Scientist: The target is a helix-turn-helix protein from Rhodobacterales: MNLRERVAKNIIDRRKSIGLSQEDLARQAGLSRAYVGKIENARFSVTIDTIEKIAHALEVEADVLFEPR

The starting antibody Fv, with its heavy (HC) and light (LC) chains each numbered sequentially, is: VH: EVQLVESGGGLVQPGGSLRLSCAASGFTDGLKQMNWVRQAPGKGLEWVGEIISDDNDDTTHYAESVKGRFTISRDDSKNSLYLQMNSLKTEDTAVYYCARELRGFYYDDDDDEDLFPWGQGTTVTVSS VL: DIVMTQTPLSLSVTPGQPASISCKSSQSLLAWNGFTLLNWVLQKPGQSPQRLIYEASNRFSGVPDRFSGSGSGTDFTLKISRVEAEDVGVYYCMQHRQPKTFGQGTKLEIK

Modelled complex:
């Protein structure tokens, strides 16, 4: 599992655990639903700024999204 | 026009099972998050659980009072939501509502989504 | 679970007079992105619940402007500036962190 895949899975797990749809995460992070879908499918290498927006919307520190699985 | 219609309620004995259905019609975008909420006679509203459906899979969450006994599922081909209730107790007696997204900030000010009400409910009675 | 406490549980109001309903949460409902995770719902006698307020203060479409919501953090208020006969019912606050929970409800009646 590469880092892109790990981050994607950690985002999915946290999002689902707090009861957010992909649309909810996109709205709260200021991103498009399509872009969130691509991130969660590990289709892009995302910027640190995008990771921060996602972490903020998920109410975790950004390092949580990189944690080993 | 978007509508939610619950069905499948009835009289059942303690320890029994019942399956509720929620038929959705008029959707243009499909359902991404759906909820079951119940109301015991003369009591307030109680959230029962949710299903979150996205590109990857379905995820469900349940209130502690029903966890392990109730299961939420959906059938995309029928645009329907289900609540399987097992090991029913008298305290499960209630009107059961299905409802789409409860938060509101998914559906902003210029969308017909404001016409997406709660369903009318279906009554489950669990008694000896 | 987040406990939602409403006061009063019952309220009797003369038509045309204001009403105020309080809701307190056991944990903050202010998300890191600034959203407030609180809604108000009305259930009129013999009807299904209906949406009133989202994010503590925003009216859903079709909700009269005599309804207003306020508050943040853990303390929230729903106000009706001039109560009308059609406002009779039970008002619930609801928080939507996980798991979602409702207040006990406040029954509004006309004197």
């Amino acid at each position: 599992m590469n880092l892109r895949e790990r981050v994607a899975k950690n985002i999915i797990d946290r999002r689902k655990s707090i009861g957010l749809s992909q649309e909810d995460l996109a709205r709260q992070a200021g991103l498009s639903r399509a872009y969130v879908g691509k991130i969660e499918n590990a289709r892009f290498s995302v910027t640190i700024d995008t990771i921060e927006k996602i972490a903020h919307a998920l109410e975790v520190e950004a390092d949580v999204l990189f944690e080993p699985r | 026009e978007v509508q939610l219609v619950e069905s499948g309620g009835g009289l059942v004995q303690p320890g029994g099972s019942l399956r509720l259905s929620c038929a959705a019609s008029g959707f243009t975008d499909g359902l991404k998050q759906m909820n079951w909420v119940r109301q015991a006679p003369g009591k307030g509203l109680e959230w029962v659980g949710e299903i979150i459906s996205d590109d990857n899979d379905d995820t469900t969450h349940y209130a502690e009072s029903v966890k392990g006994r109730f299961t939420i599922s959906r059938d995309d081909s029928k645009n329907s939501l289900y609540l399987q209730m097992n090991s029913l107790k008298t305290e499960d007696t209630a009107v059961y509502y299905c409802a789409r997204e409860l938060r509101g900030f998914y559906y902003d000010d210029d969308d017909d989504e404001d016409l997406f009400p709660w369903g009318q409910g279906t009554t489950v009675t669990v008694s000896s | 679970d987040i406990v939602m406490t409403q006061t009063p549980l019952s309220l009797s109001v003369t038509p045309g007079q204001p009403a105020s309903i309080s809701c307190k949460s056991s944990q903050s409902l202010l998300a890191w992105n600034g959203f407030t995770l609180l809604n108000w719902v009305l259930q009129k006698p013999g009807q299904s619940p209906q949406r009133l307020i989202y994010e503590a203060s925003n009216r859903f479409s079709g909700v009269p402007d005599r309804f207003s919501g306020s508050g943040s953090g853990t303390d929230f208020t729903l106000k009706i500036s001039r109560v009308e006969a059609e406002d009779v019912g039970v008002y619930y606050c609801m928080q939507h962190r996980q798991p979602k929970t409702f207040g006990q409800g406040t029954k509004l009646e006309i004197k």

Every structure and outcome here is predicted, not measured.

Does changing HC aspartate 55 to threonine and LC asparagine 33 to glutamine make a weaker binder?

Colleague: Yes, it is predicted to be weaker. LC Asn33 hydrogen-bonds to target Gln28, while HC Asp55 only grazes target Asn41. The longer glutamine may misplace its amide, but the mutant cannot be placed reliably, and either substitution could be responsible.

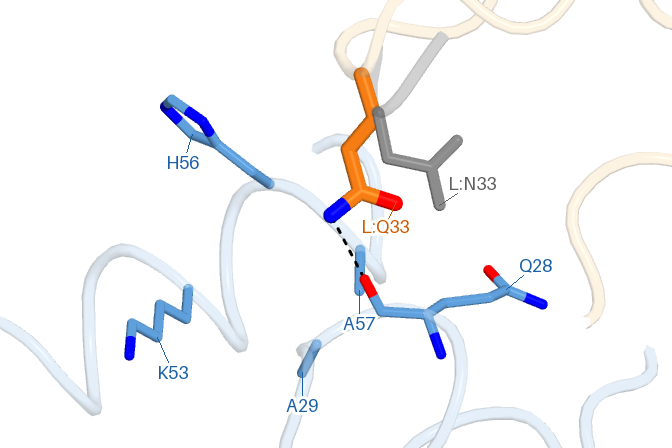
LC asparagine 33 (gray) to glutamine (orange), with target Gln28, His56 and Ala57 in blue. In every panel, a dashed line is a polar contact in that particular model; the text follows the consensus of the predictions, so the two can differ.

Scientist: Is HC arginine 103 to proline, with LC tryptophan 32 and asparagine 33 both to tyrosine, bad news for binding?

Colleague: Yes, predicted binding suffers. HC Arg103 salt-bridges target Asp24, lies against Leu20 and hydrogen-bonds to the Gly19 backbone; proline offers neither charge nor donor. LC Trp32 covers target His56, Glu59 and Val60, and LC Asn33 holds Gln28. Any of these could be disturbed, though the new arrangement is uncertain.

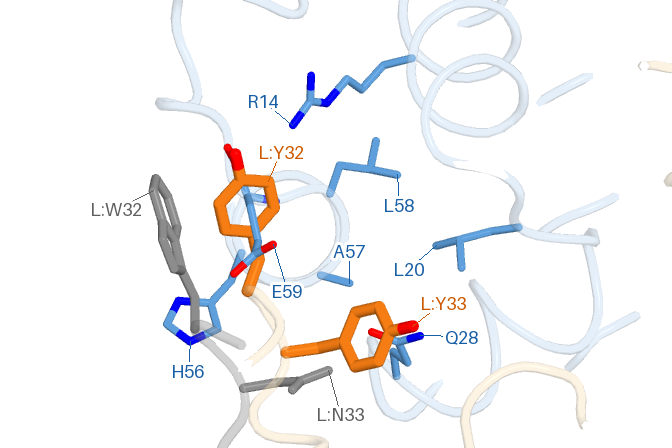
LC tryptophan 32 and asparagine 33 to tyrosine, overlaid on the earlier pose beside target Gln28, His56 and Glu59.

Scientist: What are HC arginine 103 to serine, phenylalanine 105 to aspartate and aspartate 108 to tryptophan likely to do to binding?

Colleague: Likely diminish it, with no dependable pose predicted. HC Phe105 rests on target Asp24, Arg27 and Gln28, whereas HC Asp108 has no regular partner. Removing the arginine and adding a carboxylate near target Asp24 may make a poor charge match.

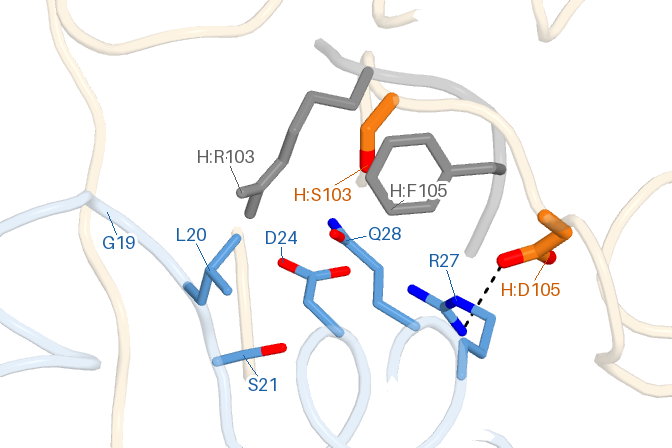
HC phenylalanine 105 to aspartate and arginine 103 to serine, with target Gly19, Asp24 and Arg27.

Scientist: Does HC arginine 103 to serine alone weaken the binder?

Colleague: Yes, computed binding is weaker, and the pose is unsettled. This isolates the arginine's value in the starting design: serine is uncharged and probably too short to reach target Asp24 and Gly19.

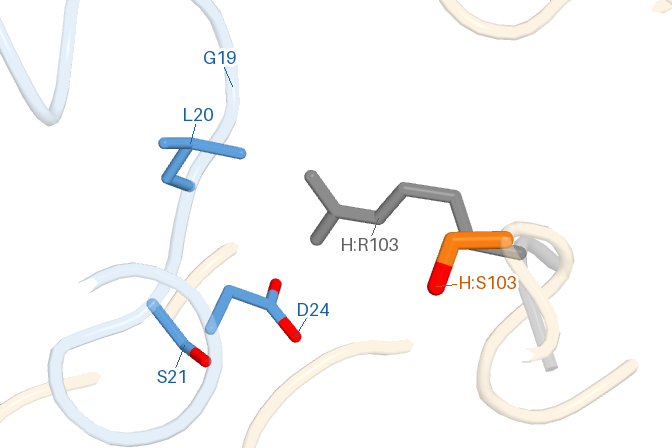
HC arginine 103 to serine, with target Gly19, Leu20 and Asp24.

Scientist: Are HC threonine 59 to tyrosine and phenylalanine 105 to aspartate bad news?

Colleague: No, the prediction is about neutral, so the start remains the running best. HC Thr59 touches target Lys16, and tyrosine reaches Ser17 too. HC Ile52 gains target Leu20, and LC Gln98 gains Gly19, but HC Asp105 keeps none of the phenylalanine's packing. Gains and losses may cancel.

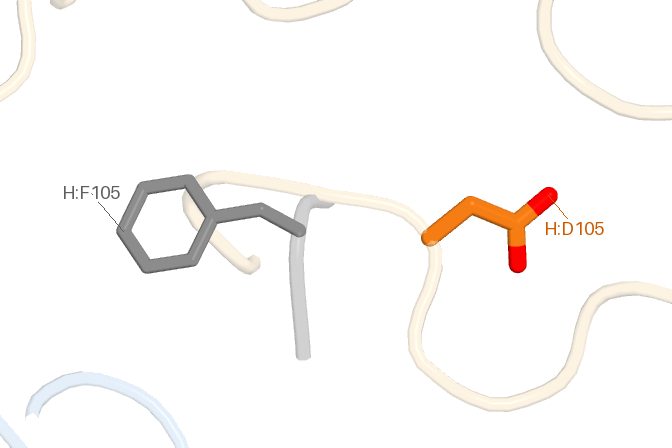
HC phenylalanine 105 to aspartate, with the old binder overlaid on the new pose and no target residue near enough to draw.

Scientist: What should HC aspartate 54 to asparagine and aspartate 55 to isoleucine do?

Colleague: They are expected to diminish binding. HC Asp54 forms salt bridges with target Arg15 and Lys16, while HC Asp55 is peripheral. Asparagine keeps the shape without the charge, a plausible cause, although no trustworthy pose confirms it.

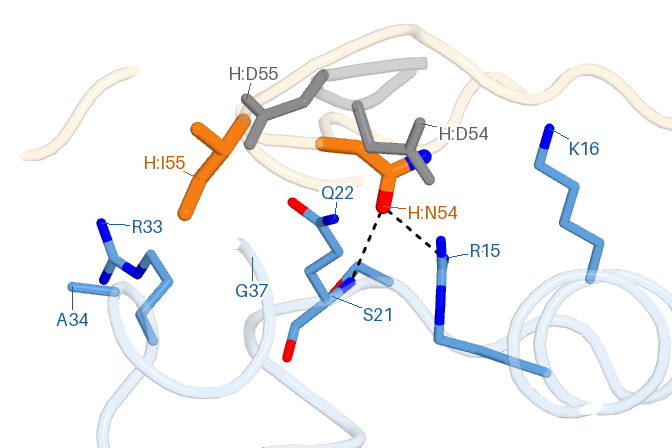
HC aspartate 54 to asparagine and aspartate 55 to isoleucine, with target Arg15, Lys16 and Arg33.

Scientist: Would HC aspartate 54 to tyrosine, asparagine 56 to phenylalanine and aspartate 57 to threonine give a weaker binder?

Colleague: Yes, weaker as modelled. HC Asp57 also pairs with target Lys16, so this mutant removes the carboxylates bridging to that basic patch. HC Asn56 has no lasting contact to lose, and where the replacements sit is unclear.

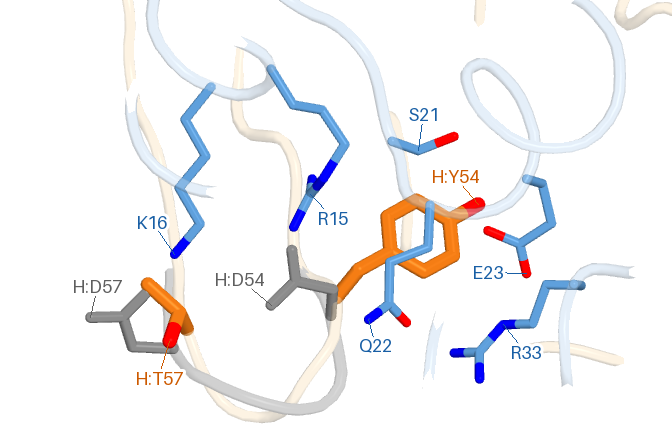
HC aspartate 54 to tyrosine and aspartate 57 to threonine, overlaid on the earlier pose beside target Arg15, Lys16 and Gln22.

Scientist: Is LC arginine 97 to lysine bad for binding?

Colleague: Yes, predicted binding suffers, and the placement becomes doubtful. LC Arg97 salt-bridges target Glu59. Lysine keeps the charge, which suggests that arginine's reach or its flat, hydrogen-bonding guanidinium group matters.

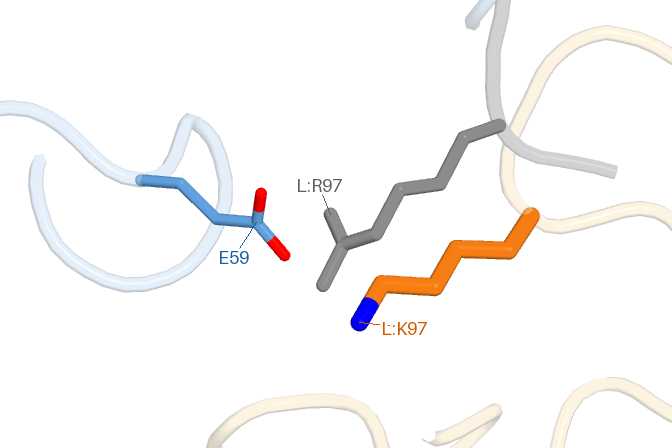
LC arginine 97 to lysine, with target Glu59.

Scientist: What is the likely effect of HC aspartate 54 to histidine, HC aspartate 108 to tryptophan and LC glutamine 98 to phenylalanine?

Colleague: Lower predicted binding. Histidine cannot supply the negative charge that target Arg15 and Lys16 pair with, and phenylalanine may fit poorly where LC Gln98 meets target Ile18. With the pose unresolved and the substitutions combined, none can be singled out.

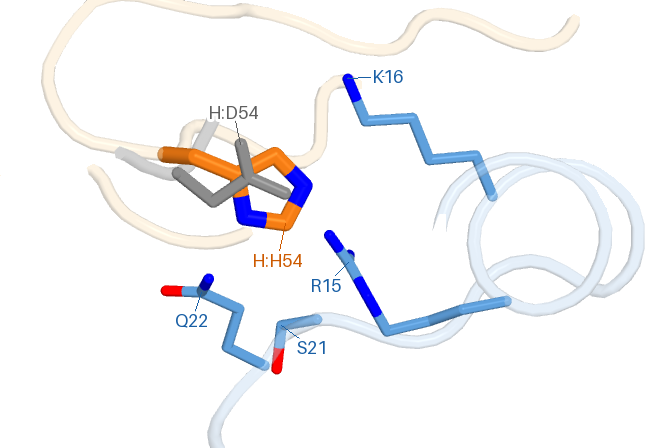
HC aspartate 54 to histidine, overlaid on the earlier pose beside target Arg15, Lys16 and Gln22.

Scientist: Do HC glycine 104 to leucine and LC asparagine 33 to threonine weaken binding?

Colleague: No, it is predicted to be stronger, and this mutant becomes the running best. LC Thr33 keeps the hydrogen bond to target Gln28 and adds packing against Gln28, His56 and Ala57, as suits a side chain with both a hydroxyl and a methyl. HC Tyr106 also gains target Arg27. HC Leu104, like the glycine, has no stable contact here, though it might stiffen the loop.

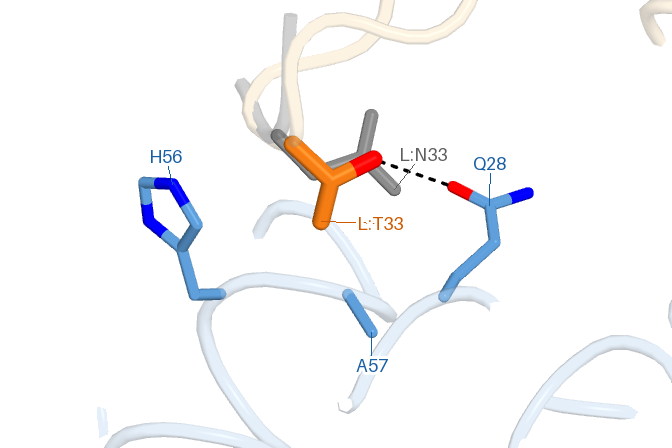
LC asparagine 33 to threonine, with target Gln28, His56 and Ala57.

Scientist: Are HC glutamine 33 to arginine, HC phenylalanine 105 to tyrosine and LC alanine 31 to threonine bad news?

Colleague: No, very good news: predicted binding rises greatly, and all three join the running best. HC Gln33 hydrogen-bonds to target Ser21; arginine instead bonds to the Gly19 backbone and adds a salt bridge with Asp24. The ring at HC 105 moves from target Asp24 and Arg27 to Leu20 and Gln28, and LC Thr31 presses on Glu59, which alanine only brushes.

HC Asp54 also gains contacts with target Ser21 and the Gln22 backbone, and HC Arg103 pairs with Glu23, while LC Thr33 leaves His56 and Ala57. Better charge pairing may explain the gain, but no substitution is isolated.

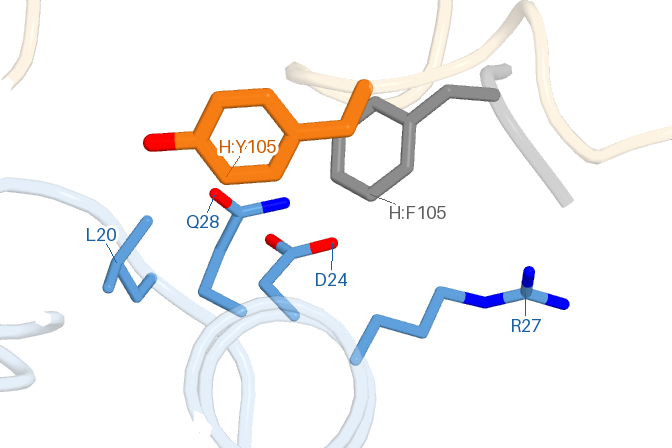
HC phenylalanine 105 to tyrosine, with target Leu20, Asp24, Arg27 and Gln28.

Scientist: What are HC arginine 33 to histidine, HC aspartate 54 to tyrosine and LC tryptophan 32 to asparagine likely to do?

Colleague: Sharply diminish predicted binding. No reliable pose emerges, but the mutant removes the arginine facing target Asp24, the carboxylate now pairing with target Arg15 and Arg33, and the broad ring over target His56, Glu59 and Val60.

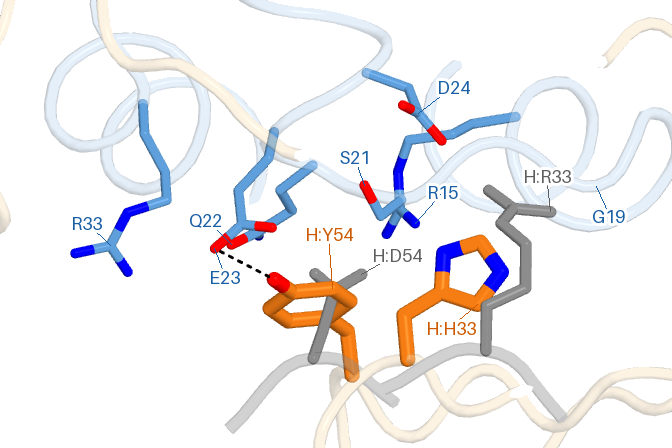
HC aspartate 54 to tyrosine and arginine 33 to histidine, with target Arg15, Asp24 and Arg33.

Scientist: Does HC threonine 59 to tyrosine, on its own, make a weaker binder?

Colleague: Not weaker; it is computed to be stronger and becomes the running best. Tyrosine keeps the contact with target Lys16 and is long enough to hydrogen-bond to the Leu20 backbone, which plausibly helps. HC Tyr105 adds target Asp24 and HC Tyr107 engages Arg27 and Gln28, although HC Arg103 loses its bridge to Glu23.

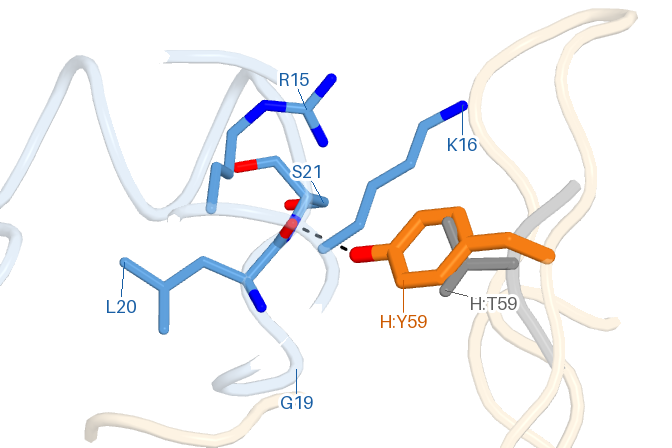
HC threonine 59 to tyrosine, with target Lys16, Gly19 and Leu20.

Scientist: Is LC threonine 33 to tyrosine bad news?

Colleague: Yes, predicted binding suffers badly. Tyrosine still touches target Gln28 but loses the hydrogen bond. Neighbouring LC Trp32 loses its backbone hydrogen bond with target His56, and HC Tyr105 leaves Asp24. The ring is probably too bulky for this spot.

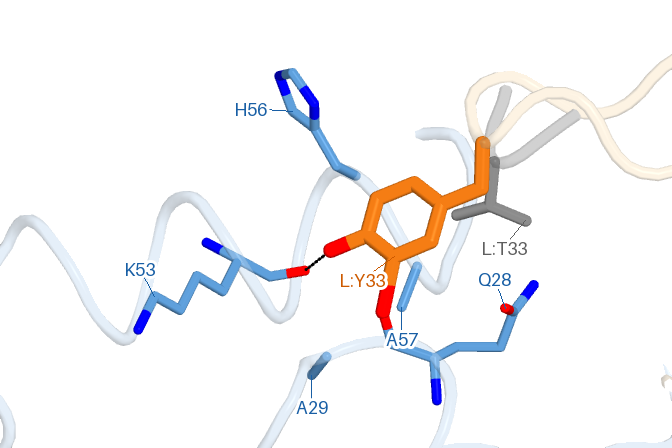
LC threonine 33 to tyrosine, with target Gln28, His56 and Ala57.

Scientist: What should HC tyrosine 59 to aspartate, HC tyrosine 107 to glutamine and LC glutamine 98 to serine do?

Colleague: They are expected to diminish binding greatly. All shrink side chains that meet the target, at Lys16 and Leu20, at Arg27 and Gln28, and at Ile18 respectively. Lost packing and hydrogen bonds are a reasonable guess, though the new contacts are uncertain.

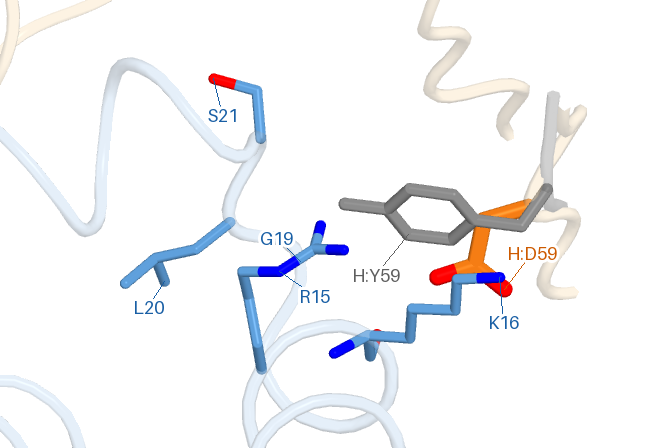
HC tyrosine 59 to aspartate, overlaid on the earlier pose beside target Lys16, Gly19 and Leu20.

Scientist: Which design ranks highest overall?

Colleague: The one carrying HC Arg33, Tyr59, Leu104 and Tyr105 with LC Thr31 and Thr33. It has a confidently modelled interface and is predicted to bind far better than the start: VH: EVQLVESGGGLVQPGGSLRLSCAASGFTDGLKRMNWVRQAPGKGLEWVGEIISDDNDDYTHYAESVKGRFTISRDDSKNSLYLQMNSLKTEDTAVYYCARELRLYYYDDDDDEDLFPWGQGTTVTVSS VL: DIVMTQTPLSLSVTPGQPASISCKSSQSLLTWTGFTLLNWVLQKPGQSPQRLIYEASNRFSGVPDRFSGSGSGTDFTLKISRVEAEDVGVYYCMQHRQPKTFGQGTKLEIK

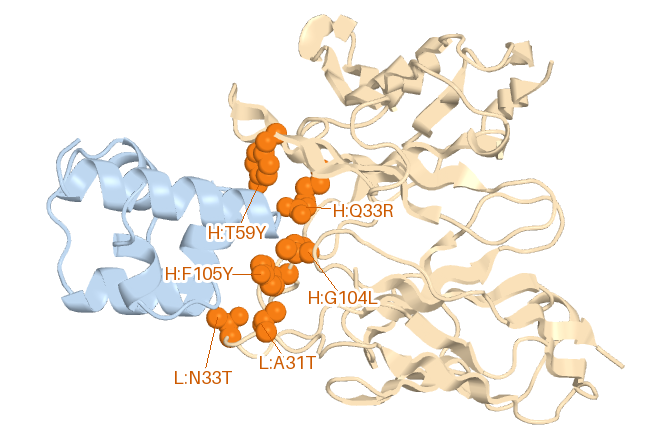
The final complex, with the target pale blue, the binder pale orange and side chains that differ from the start as orange spheres.

Scientist: What does this target want from a binder?

Colleague: The predictions favor locally matched charges: aspartates at HC 54, 55 and 57 for target Arg15, Lys16 and Arg33, aspartates at HC 109 and 110 for target Arg27, and arginines at HC 33 and LC 97 for target Asp24 and Glu59. They also favor long side chains that hydrogen-bond to the target's loop backbone at Gly19 and Leu20, as HC Arg33 and Tyr59 do. Aromatics at HC 105, HC 107 and LC 32 provide broad packing, and a small polar residue at LC 33 suits target Gln28.

They argue against tyrosine at LC 33, lysine at LC 97 and, at least in the starting design, serine at HC 103. Every mutant lacking HC Asp54 also ranks lower, though each carries other substitutions too.